The target is a YlbF family regulator.

Target sequence: METTIEETAVMQKTRELCQAILDQPNMQSVQRRVKTFMGDEKARGQYDDVVSKGQALQQKQQMSVPLSGEEIADFEQHREALLQNPVAREFMDAQEEMHSVQHTIQQYVTKTLELGRLPTEEDLNGGCCGGHSSCGCGH

Starting nanobody binder: EVQLVESGGGLVQAGESLRLSCAASGSSFSFLGMGWYRQPPGKQREGVAAILGQFTLPYAESVKGRFAISKANAKNTVYLQMNSLRPEDTAVYYCKVDTRYGDYWGQGTQVTVSS

Predicted complex (target, then binder):
């Protein structure tokens, strides 16, 4: 395995990539929205409650347990309240921004290894996420 | 602001498949949540499936294993793959997306499944 020597050069570029992520114009805004959320007890409580309720519903479906209309309505009510809280809404948007960056980076790495060359933008977009066919996506 | 266009509905035979698409326009943005709802003839609107960040929320019990929700962030599009369609799946299907700027509903697309 030649990974130690190659990882030294790769690790240098990886650190540069991480610094570039931090240097993006929007990253200060992302960090502020996360910090504001972490300091807001109400927003954190609402978020944690919706996550807990969602996980419980998912577990029931995985076990083929029927869901009651009451627990679905309760979840939907709490989810609506969460989405009306601007601190929580901004936090969830910041999470999606960070996840999108991570996903794009992983796509480049995965496609590079699959193709044995740098992917073009067409290579990254040719799949149309999820493998659907009508927009030019291959299955 | 945000405009949603559903497509992919129509008339099909029982056992066939359809794929619904919901394309968002108006800006580049992340979806905080996206879901498909349906309103069968003479009935109230009901949830079918949703993606909320890290969760794919419960599908309606009647569609479990037959319907799958997915998204294509690069195209601002959410999909509902509907397999093994049954006459009781006949409904107007609506997409709903939650964005940083608010919640939006599509205009609806008719799905009719004949036996």
């Amino acid at each position: 395995m030649e990974t130690t020597i190659e990882e030294t050069a790769v690790m240098q570029k990886t650190r540069e990539l991480c610094q570039a992520i931090l240097d993006q114009p929007n990253m200060q805004s992302v960090q502020r929205r996360v910090k504001t959320f972490m300091g807001d007890e109400k927003a954190r409580g609402q978020y944690d409650d919706v996550v807990s309720k969602g996980q419980a519903l998912q577990q029931k479906q995985q076990m083929s347990v029927p869901l009651s209309g009451e627990e679905i309505a309760d979840f939907e009510q709490h989810r609506e309240a969460l989405l009306q809280n601007p601190v929580a809404r901004e936090f969830m948007d910041a999470q999606e921004e960070m996840h999108s960056v991570q996903h794009t980076i992983q796509q480049y790495v995965t496609k590079t290894l699959e193709l044995g060359r740098l992917p073009t933008e067409e290579d990254l977009n040719g799949g149309c996420c999820g493998g659907h066919s009508s927009c030019g996506c291959g299955h | 602001e945000v405009q949603l266009v559903e497509s992919g509905g129509g008339l099909v035979q029982a056992g066939e498949s359809l794929r619904l698409s919901c394309a968002a326009s108006g800006s580049s943005f992340s979806f905080l949540g996206m879901g498909w709802y349906r309103q069968p003839p003479g009935k109230q609107r009901e949830g079918v499936a949703a993606i909320l960040g890290q969760f794919t929320l419960p599908y309606a019990e009647s569609v479990k294993g037959r319907f799958a929700i997915s998204k294509a962030n690069a195209k601002n599009t959410v999909y509902l793959q509907m397999n093994s369609l049954r006459p009781e799946d006949t409904a107007v299907y609506y997409c709903k997306v939650d964005t940083r700027y608010g919640d939006y509903w599509g205009q609806g697309t008719q799905v009719t499944v004949s036996s």

All structures here are computed, and every effect on binding is a prediction drawn from them, not a measurement.

## Round 1: F55L

In the binder's CDR2, F55L replaces a phenylalanine that rests against target Val51, Gln55 and Gln58. The swap is expected to hurt, so the starting design remains the incumbent. The variant has no reliable pose, though leucine may cover this patch less fully than the ring.

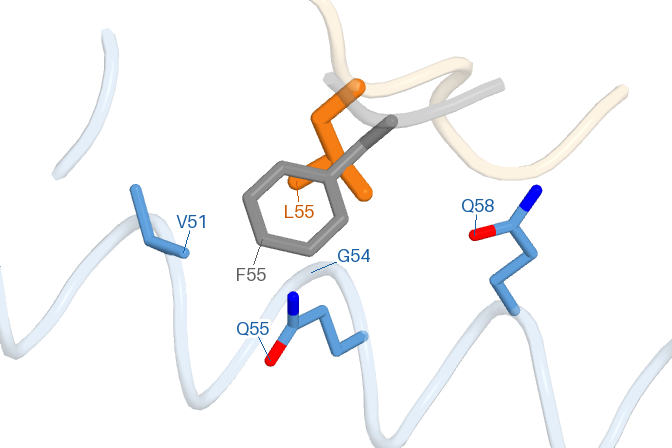
F55L beside target Val51, Gly54, Gln55 and Gln58, with the old side chain gray, the new one orange and target residues blue. In every panel, a dashed line is a polar contact in that particular model; some don't hold up in repeat predictions, and the text doesn't count them.

## Round 2: T99K

T99K changes a CDR3 threonine whose backbone hydrogen-bonds to target Arg89. It is expected to hurt badly. No dependable binding mode emerges, but the lysine's positive charge plausibly repels that arginine.

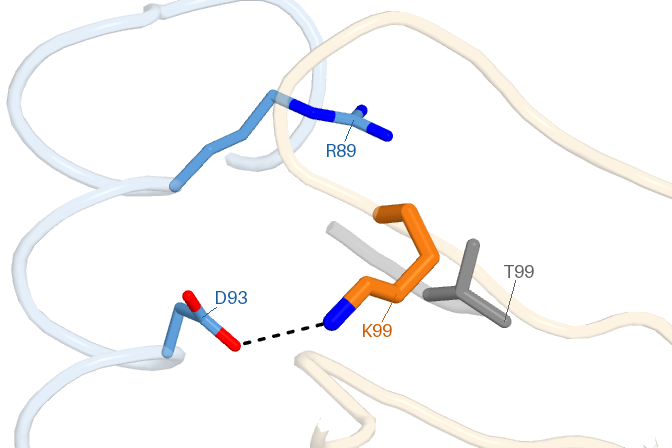
T99K with target Arg89 and Asp93.

## Round 3: T56L, P58A, R100M

In CDR2, T56L alters a residue whose backbone hydrogen-bonds to target Gln58, and P58A one that lies against target Gln61. In CDR3, R100M removes an arginine that sits near target Arg33 and forms salt bridges with Glu90 and Asp93. Together they are expected to hurt severely. The variant cannot be placed with confidence. Losing the salt bridges is a likely cost, although no swap is isolated.

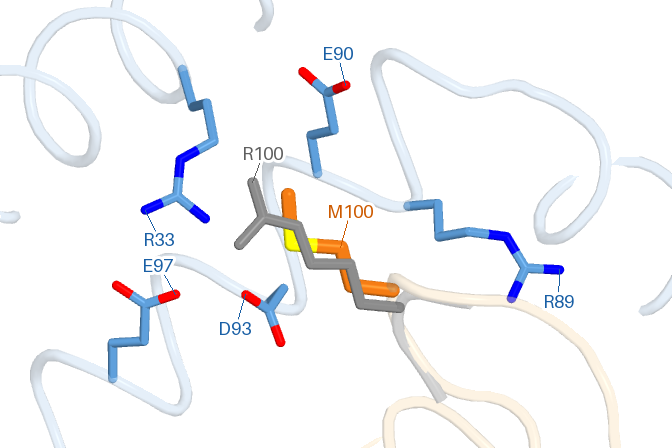
R100M with target Arg33, Arg89, Glu90, Asp93 and Glu97.

## Round 4: F31P, Y59I, D103V

F31P changes a CDR1 residue that grazes target Glu96, and Y59I a CDR2 residue with no consistent target contact. D103V removes a CDR3 aspartate that pairs with target Arg89 but lies near Glu80. This combination is expected to hurt greatly. Its pose is uncertain, and the blame cannot be divided among the swaps.

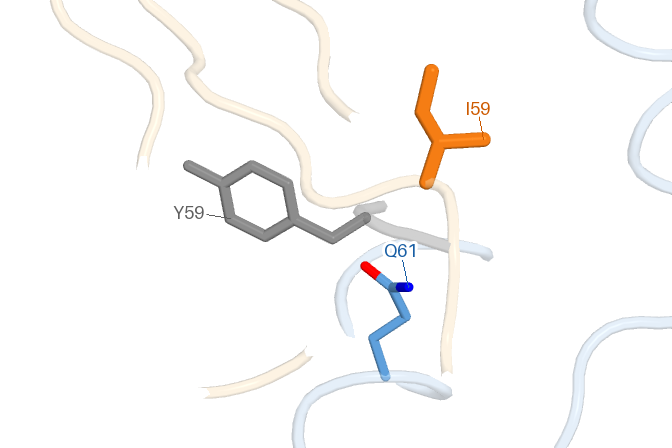
Y59I near target Gln61, with the variant laid onto the incumbent's pose.

## Round 5: Y59F

Y59F takes only the hydroxyl from binder Tyr59, which has no lasting partner on the target. That is expected to hurt. There is no trustworthy pose, and the contacts offer no explanation, though the result suggests that the hydroxyl matters.

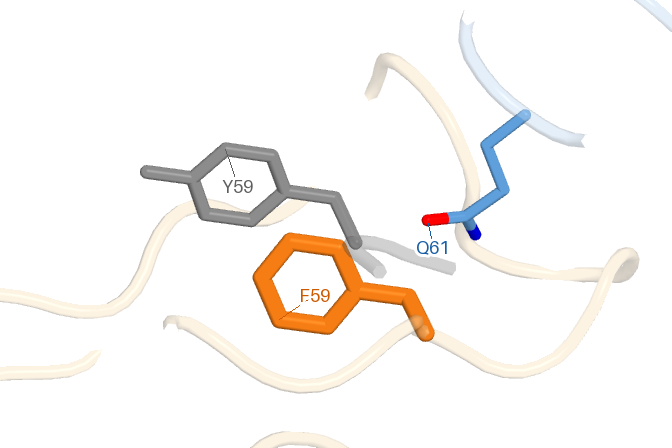
Y59F near target Gln61.

## Round 6: Y59N

Y59N trades the same tyrosine for a small polar amide. The trade is expected to hurt a great deal. Again the pose is unresolved; polarity alone seems no substitute for tyrosine's ring and reach.

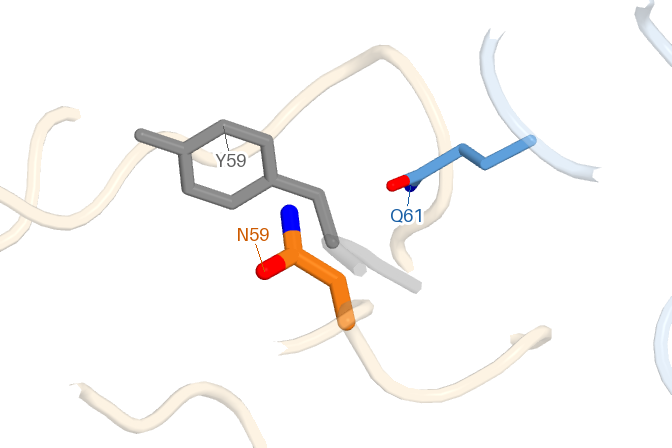
Y59N near target Gln61.

## Round 7: D103T

D103T neutralizes binder Asp103, which forms a salt bridge with target Arg89 while sitting close to the like-charged Glu80. The swap is expected to help, and the variant becomes the incumbent. Thr103 makes no persistent target contact, and the backbone hydrogen bond to target Arg89 passes from binder Thr99 to Arg100. Relief of repulsion may outweigh the lost bridge. Valine also removes this charge in round 4, but its companion swaps could mask any benefit.

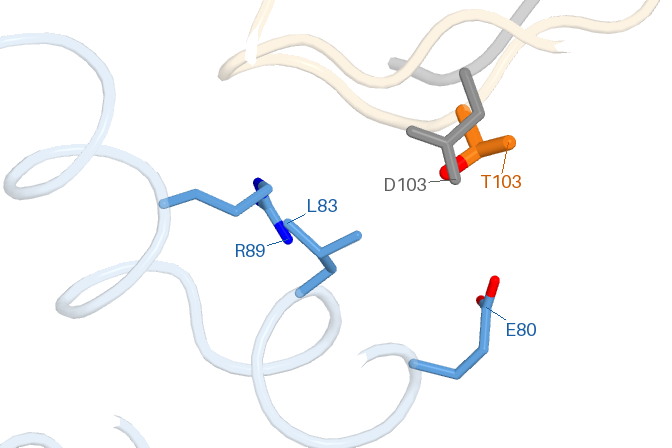
D103T with target Glu80, Leu83 and Arg89.

## Round 8: P58L

P58L replaces the CDR2 proline lying against target Gln61. Expected to help, it joins the incumbent. Leu58 makes a backbone hydrogen bond to Gln61, and binder Tyr59 gains a hydrogen bond to target Glu76. Removing proline frees a backbone NH and loosens the chain, which may let this stretch settle against the target.

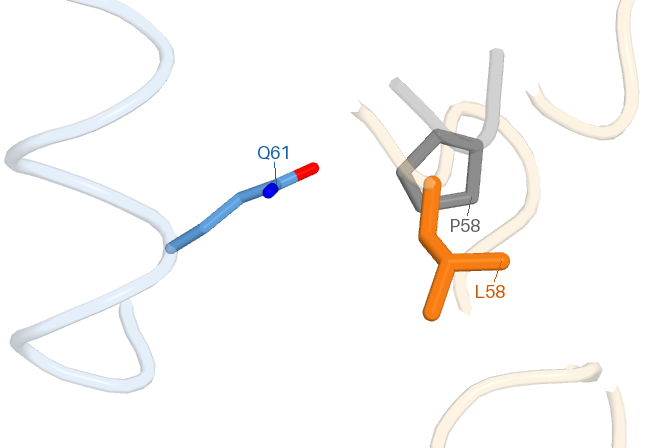
P58L with target Gln61.

## Round 9: S30R

In CDR1, S30R puts a long, positive side chain where serine touches target Glu96. This is expected to help and is carried forward. Arg30 forms salt bridges with target Asp93 and Glu97, hydrogen-bonds to the Asp93 backbone, and lies along Glu96 and Glu97. Matching this acidic helix face probably outweighs the nearness of target Arg33.

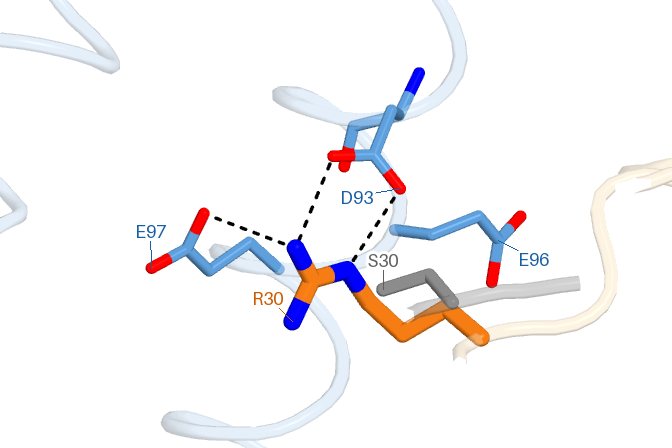
S30R with target Asp93, Glu96 and Glu97.

## Round 10: R100Y

R100Y replaces the binder arginine that bridges to target Glu90 and Asp93 and bonds through its backbone to Arg89. The swap is expected to hurt sharply and is dropped. No convincing pose results. Tyrosine cannot form those salt bridges, which likely matter more than any repulsion from target Arg33.

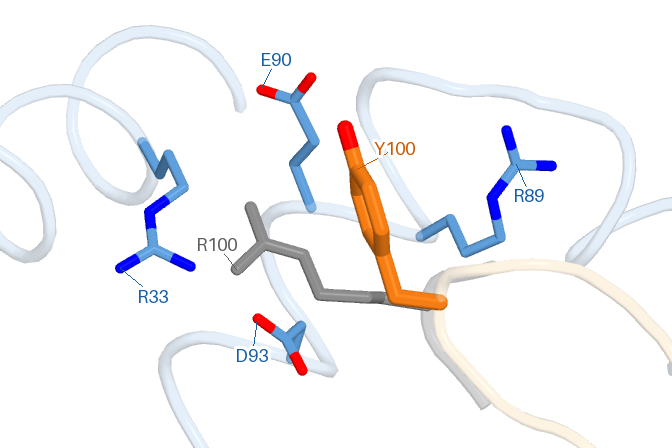
R100Y with target Arg33, Arg89, Glu90 and Asp93.

## Round 11: F55D, Y59L, T99E

F55D removes the binder ring covering target Val51, Gly54, Gln55 and Gln58. Y59L removes a tyrosine that now rests on target Ile72 and Glu76 and hydrogen-bonds to the latter, while T99E changes a residue that only brushes target Arg89. The set is expected to hurt heavily.

The binder shifts, leaving Asp55 in faint contact with target Gln58. Binder Leu59 and Glu99 make backbone hydrogen bonds to target Gln61 and Arg89, respectively, and binder Leu58 meets target Leu57. However, binder Leu57 leaves target Leu57 and Phe75, and framework Tyr37 loses its hydrogen bond to target Glu76. Eroded CDR2 packing is a plausible cause, though no single swap can be blamed.

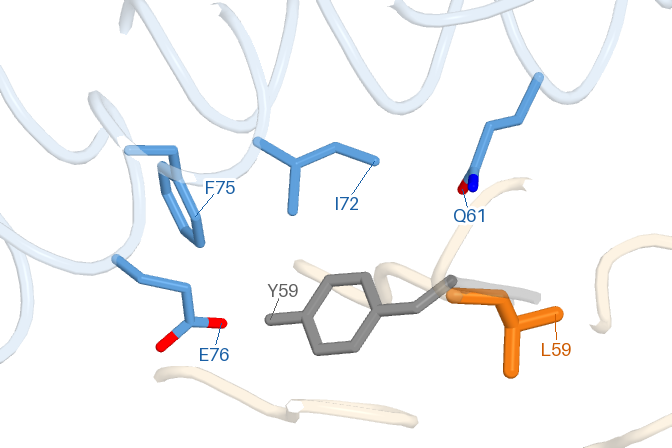
Y59L with target Gln61, Ile72, Phe75 and Glu76.

## Round 12: F55L

F55L returns on the current incumbent, where Phe55 spans target Val51, Gly54, Gln55 and Gln58. Once more it is expected to hurt. Leu55 keeps the other contacts but misses Val51, the pose moves, and binder Tyr37 loses its bond to target Glu76. The shorter, branched side chain may seat the loop less well.

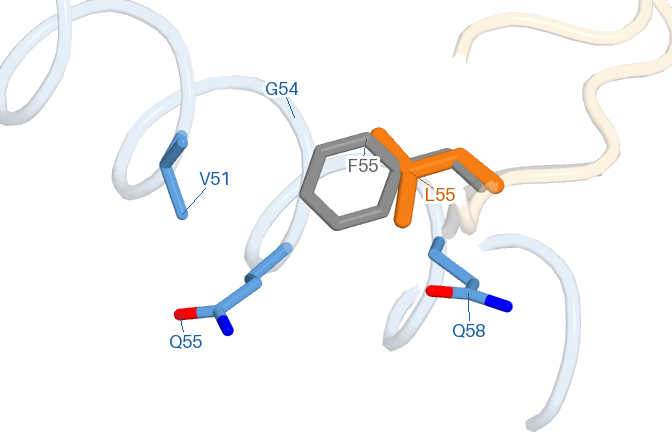
F55L with target Val51, Gly54, Gln55 and Gln58.

## Round 13: L32K, G33E, R100S

L32K replaces a CDR1 leucine that contacts target Met92 and Asp93 and has a backbone hydrogen bond to Arg79. G33E changes a glycine that skims the same arginine, and R100S removes the partner of target Glu90 and Asp93. These swaps are expected to hurt badly. Without a reliable pose, new charges at a partly nonpolar site and lost salt bridges are only candidate explanations.

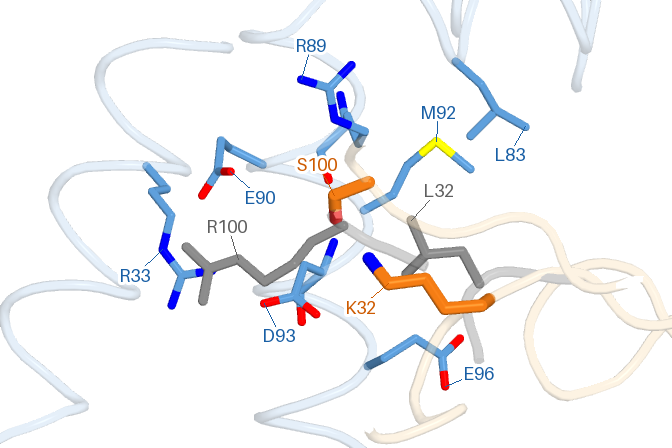
L32K and R100S laid onto the incumbent's pose, with target Arg33, Leu83, Arg89, Glu90, Met92, Asp93 and Glu96.

## Round 14: G53L

G53L adds a side chain to a CDR2 glycine that scarcely reaches target Glu96. It is expected to make little difference, and the incumbent stands. In a shifted pose, Leu53 meets target Tyr47 and Met92, and binder Leu32 gains target Leu83 and Arg89, but binder Leu52 loses target Phe75. The gains and the loss may cancel.

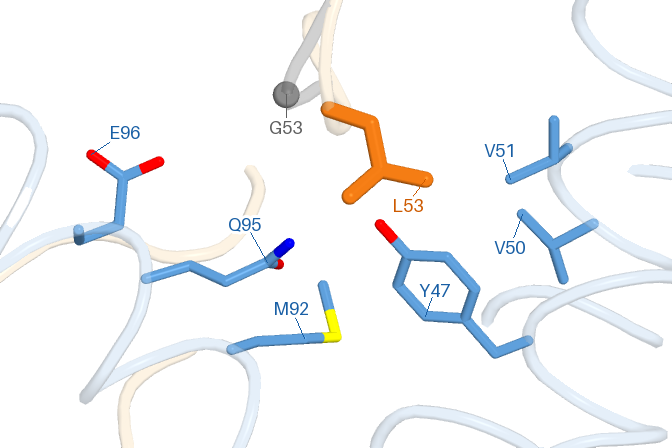
G53L with target Tyr47, Val50, Val51, Met92, Gln95 and Glu96.

## Round 15: L32F, L52I, F55M

L32F enlarges the binder leucine that touches target Met92 and Asp93 and bonds to Arg79. L52I reshapes a CDR2 leucine on target Phe75 and Arg79, and F55M replaces the ring over target Val51, Gly54, Gln55 and Gln58. As a group they are expected to help, and all enter the incumbent.

Phe32 gives up the backbone bond but spreads across target Leu83, Arg89, Met92, Asp93 and Glu96. Ile52 keeps the same partners, while Met55 retains all but Val51. Binder Gln54 gains a hydrogen bond and packing with target His99, and framework Lys71 pairs with target Glu96, though binder Lys96 loses a salt bridge to target Glu80. Broader packing by Phe32 may contribute, but no swap is isolated, and Met55 could be a cost that the others absorb.

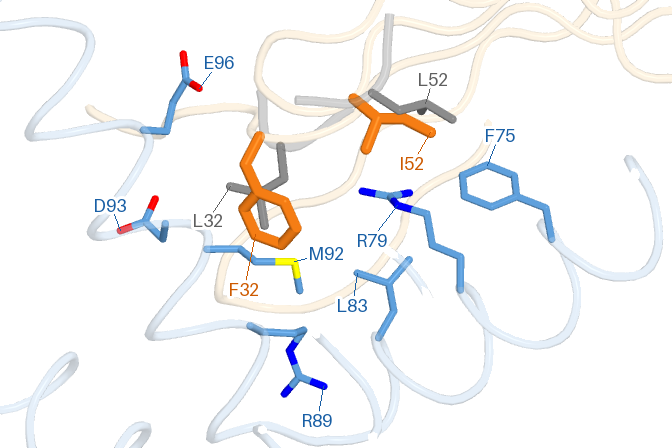
L32F and L52I with target Phe75, Arg79, Leu83, Arg89, Met92, Asp93 and Glu96.

## Round 16: F32W

F32W enlarges the binder ring lying among target Leu83, Arg89, Met92, Asp93 and Glu96. It is expected to hurt severely and is not kept. Trp32 still contacts Leu83, Arg89 and Met92 and hydrogen-bonds to Asp93, but no longer packs against Glu96. Binder Gln54 loses its packing with target His99, and binder Arg30 is no longer near target Arg33. The indole may be too bulky, although these modest changes do not fully explain so large an effect.

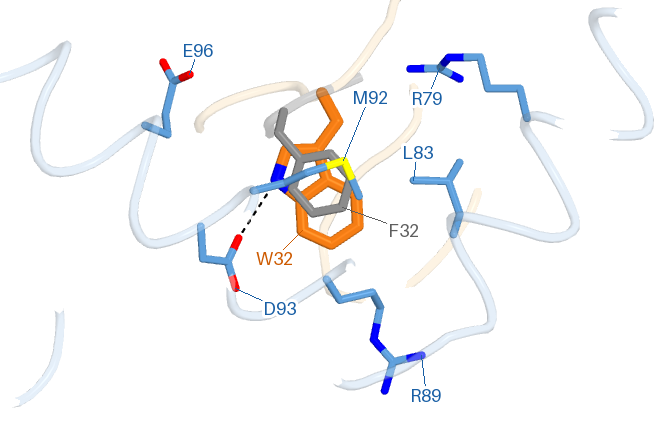
F32W with target Arg79, Leu83, Arg89, Met92, Asp93 and Glu96.

## The final design

The best design is the incumbent from round 15, carrying S30R, L32F, L52I, F55M, P58L and D103T. Together these swaps are expected to help greatly relative to the start, and the interface is modeled with confidence.

Final sequence: EVQLVESGGGLVQAGESLRLSCAASGSSFRFFGMGWYRQPPGKQREGVAAIIGQMTLLYAESVKGRFAISKANAKNTVYLQMNSLRPEDTAVYYCKVDTRYGTYWGQGTQVTVSS

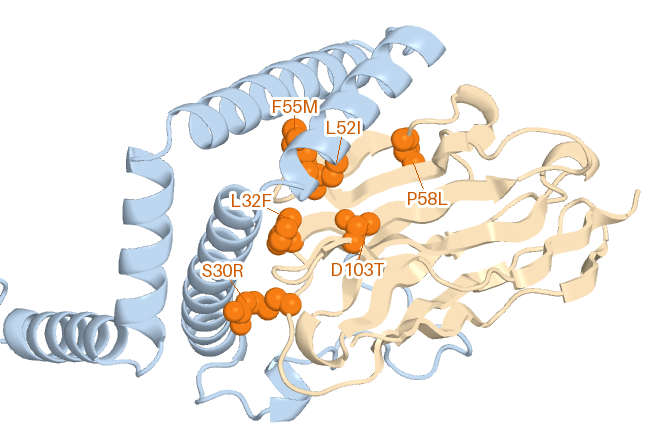
The final complex, with the target pale blue, the binder pale orange and side chains that differ from the start as orange spheres.

## What this target wants

The predictions favor positive charge facing the target's acidic helix: binder Arg30 at Asp93 and Glu97, and binder Arg100 at Glu90 and Asp93. The model also pairs binder Lys71 with target Glu96, and binder Asp98 with target Arg79.

They also favor well-sized nonpolar side chains. Binder Phe32 sits by target Leu83 and Met92, binder Ile52 and Leu57 cover target Phe75, and phenylalanine or, in the final combination, methionine serves at binder position 55. Nearby, the preference is for Leu58, with its backbone bonded to target Gln61, and Tyr59, which joins binder Tyr37 in bonding to target Glu76. Neutral threonine is favored over aspartate at binder position 103.

On the binder, the predictions argue against tryptophan at 32, leucine at 55, lysine at 99, and replacing Tyr59 or Arg100. Charged residues at 32, 33 and 55 also look unfavorable, though that evidence comes only from combined swaps.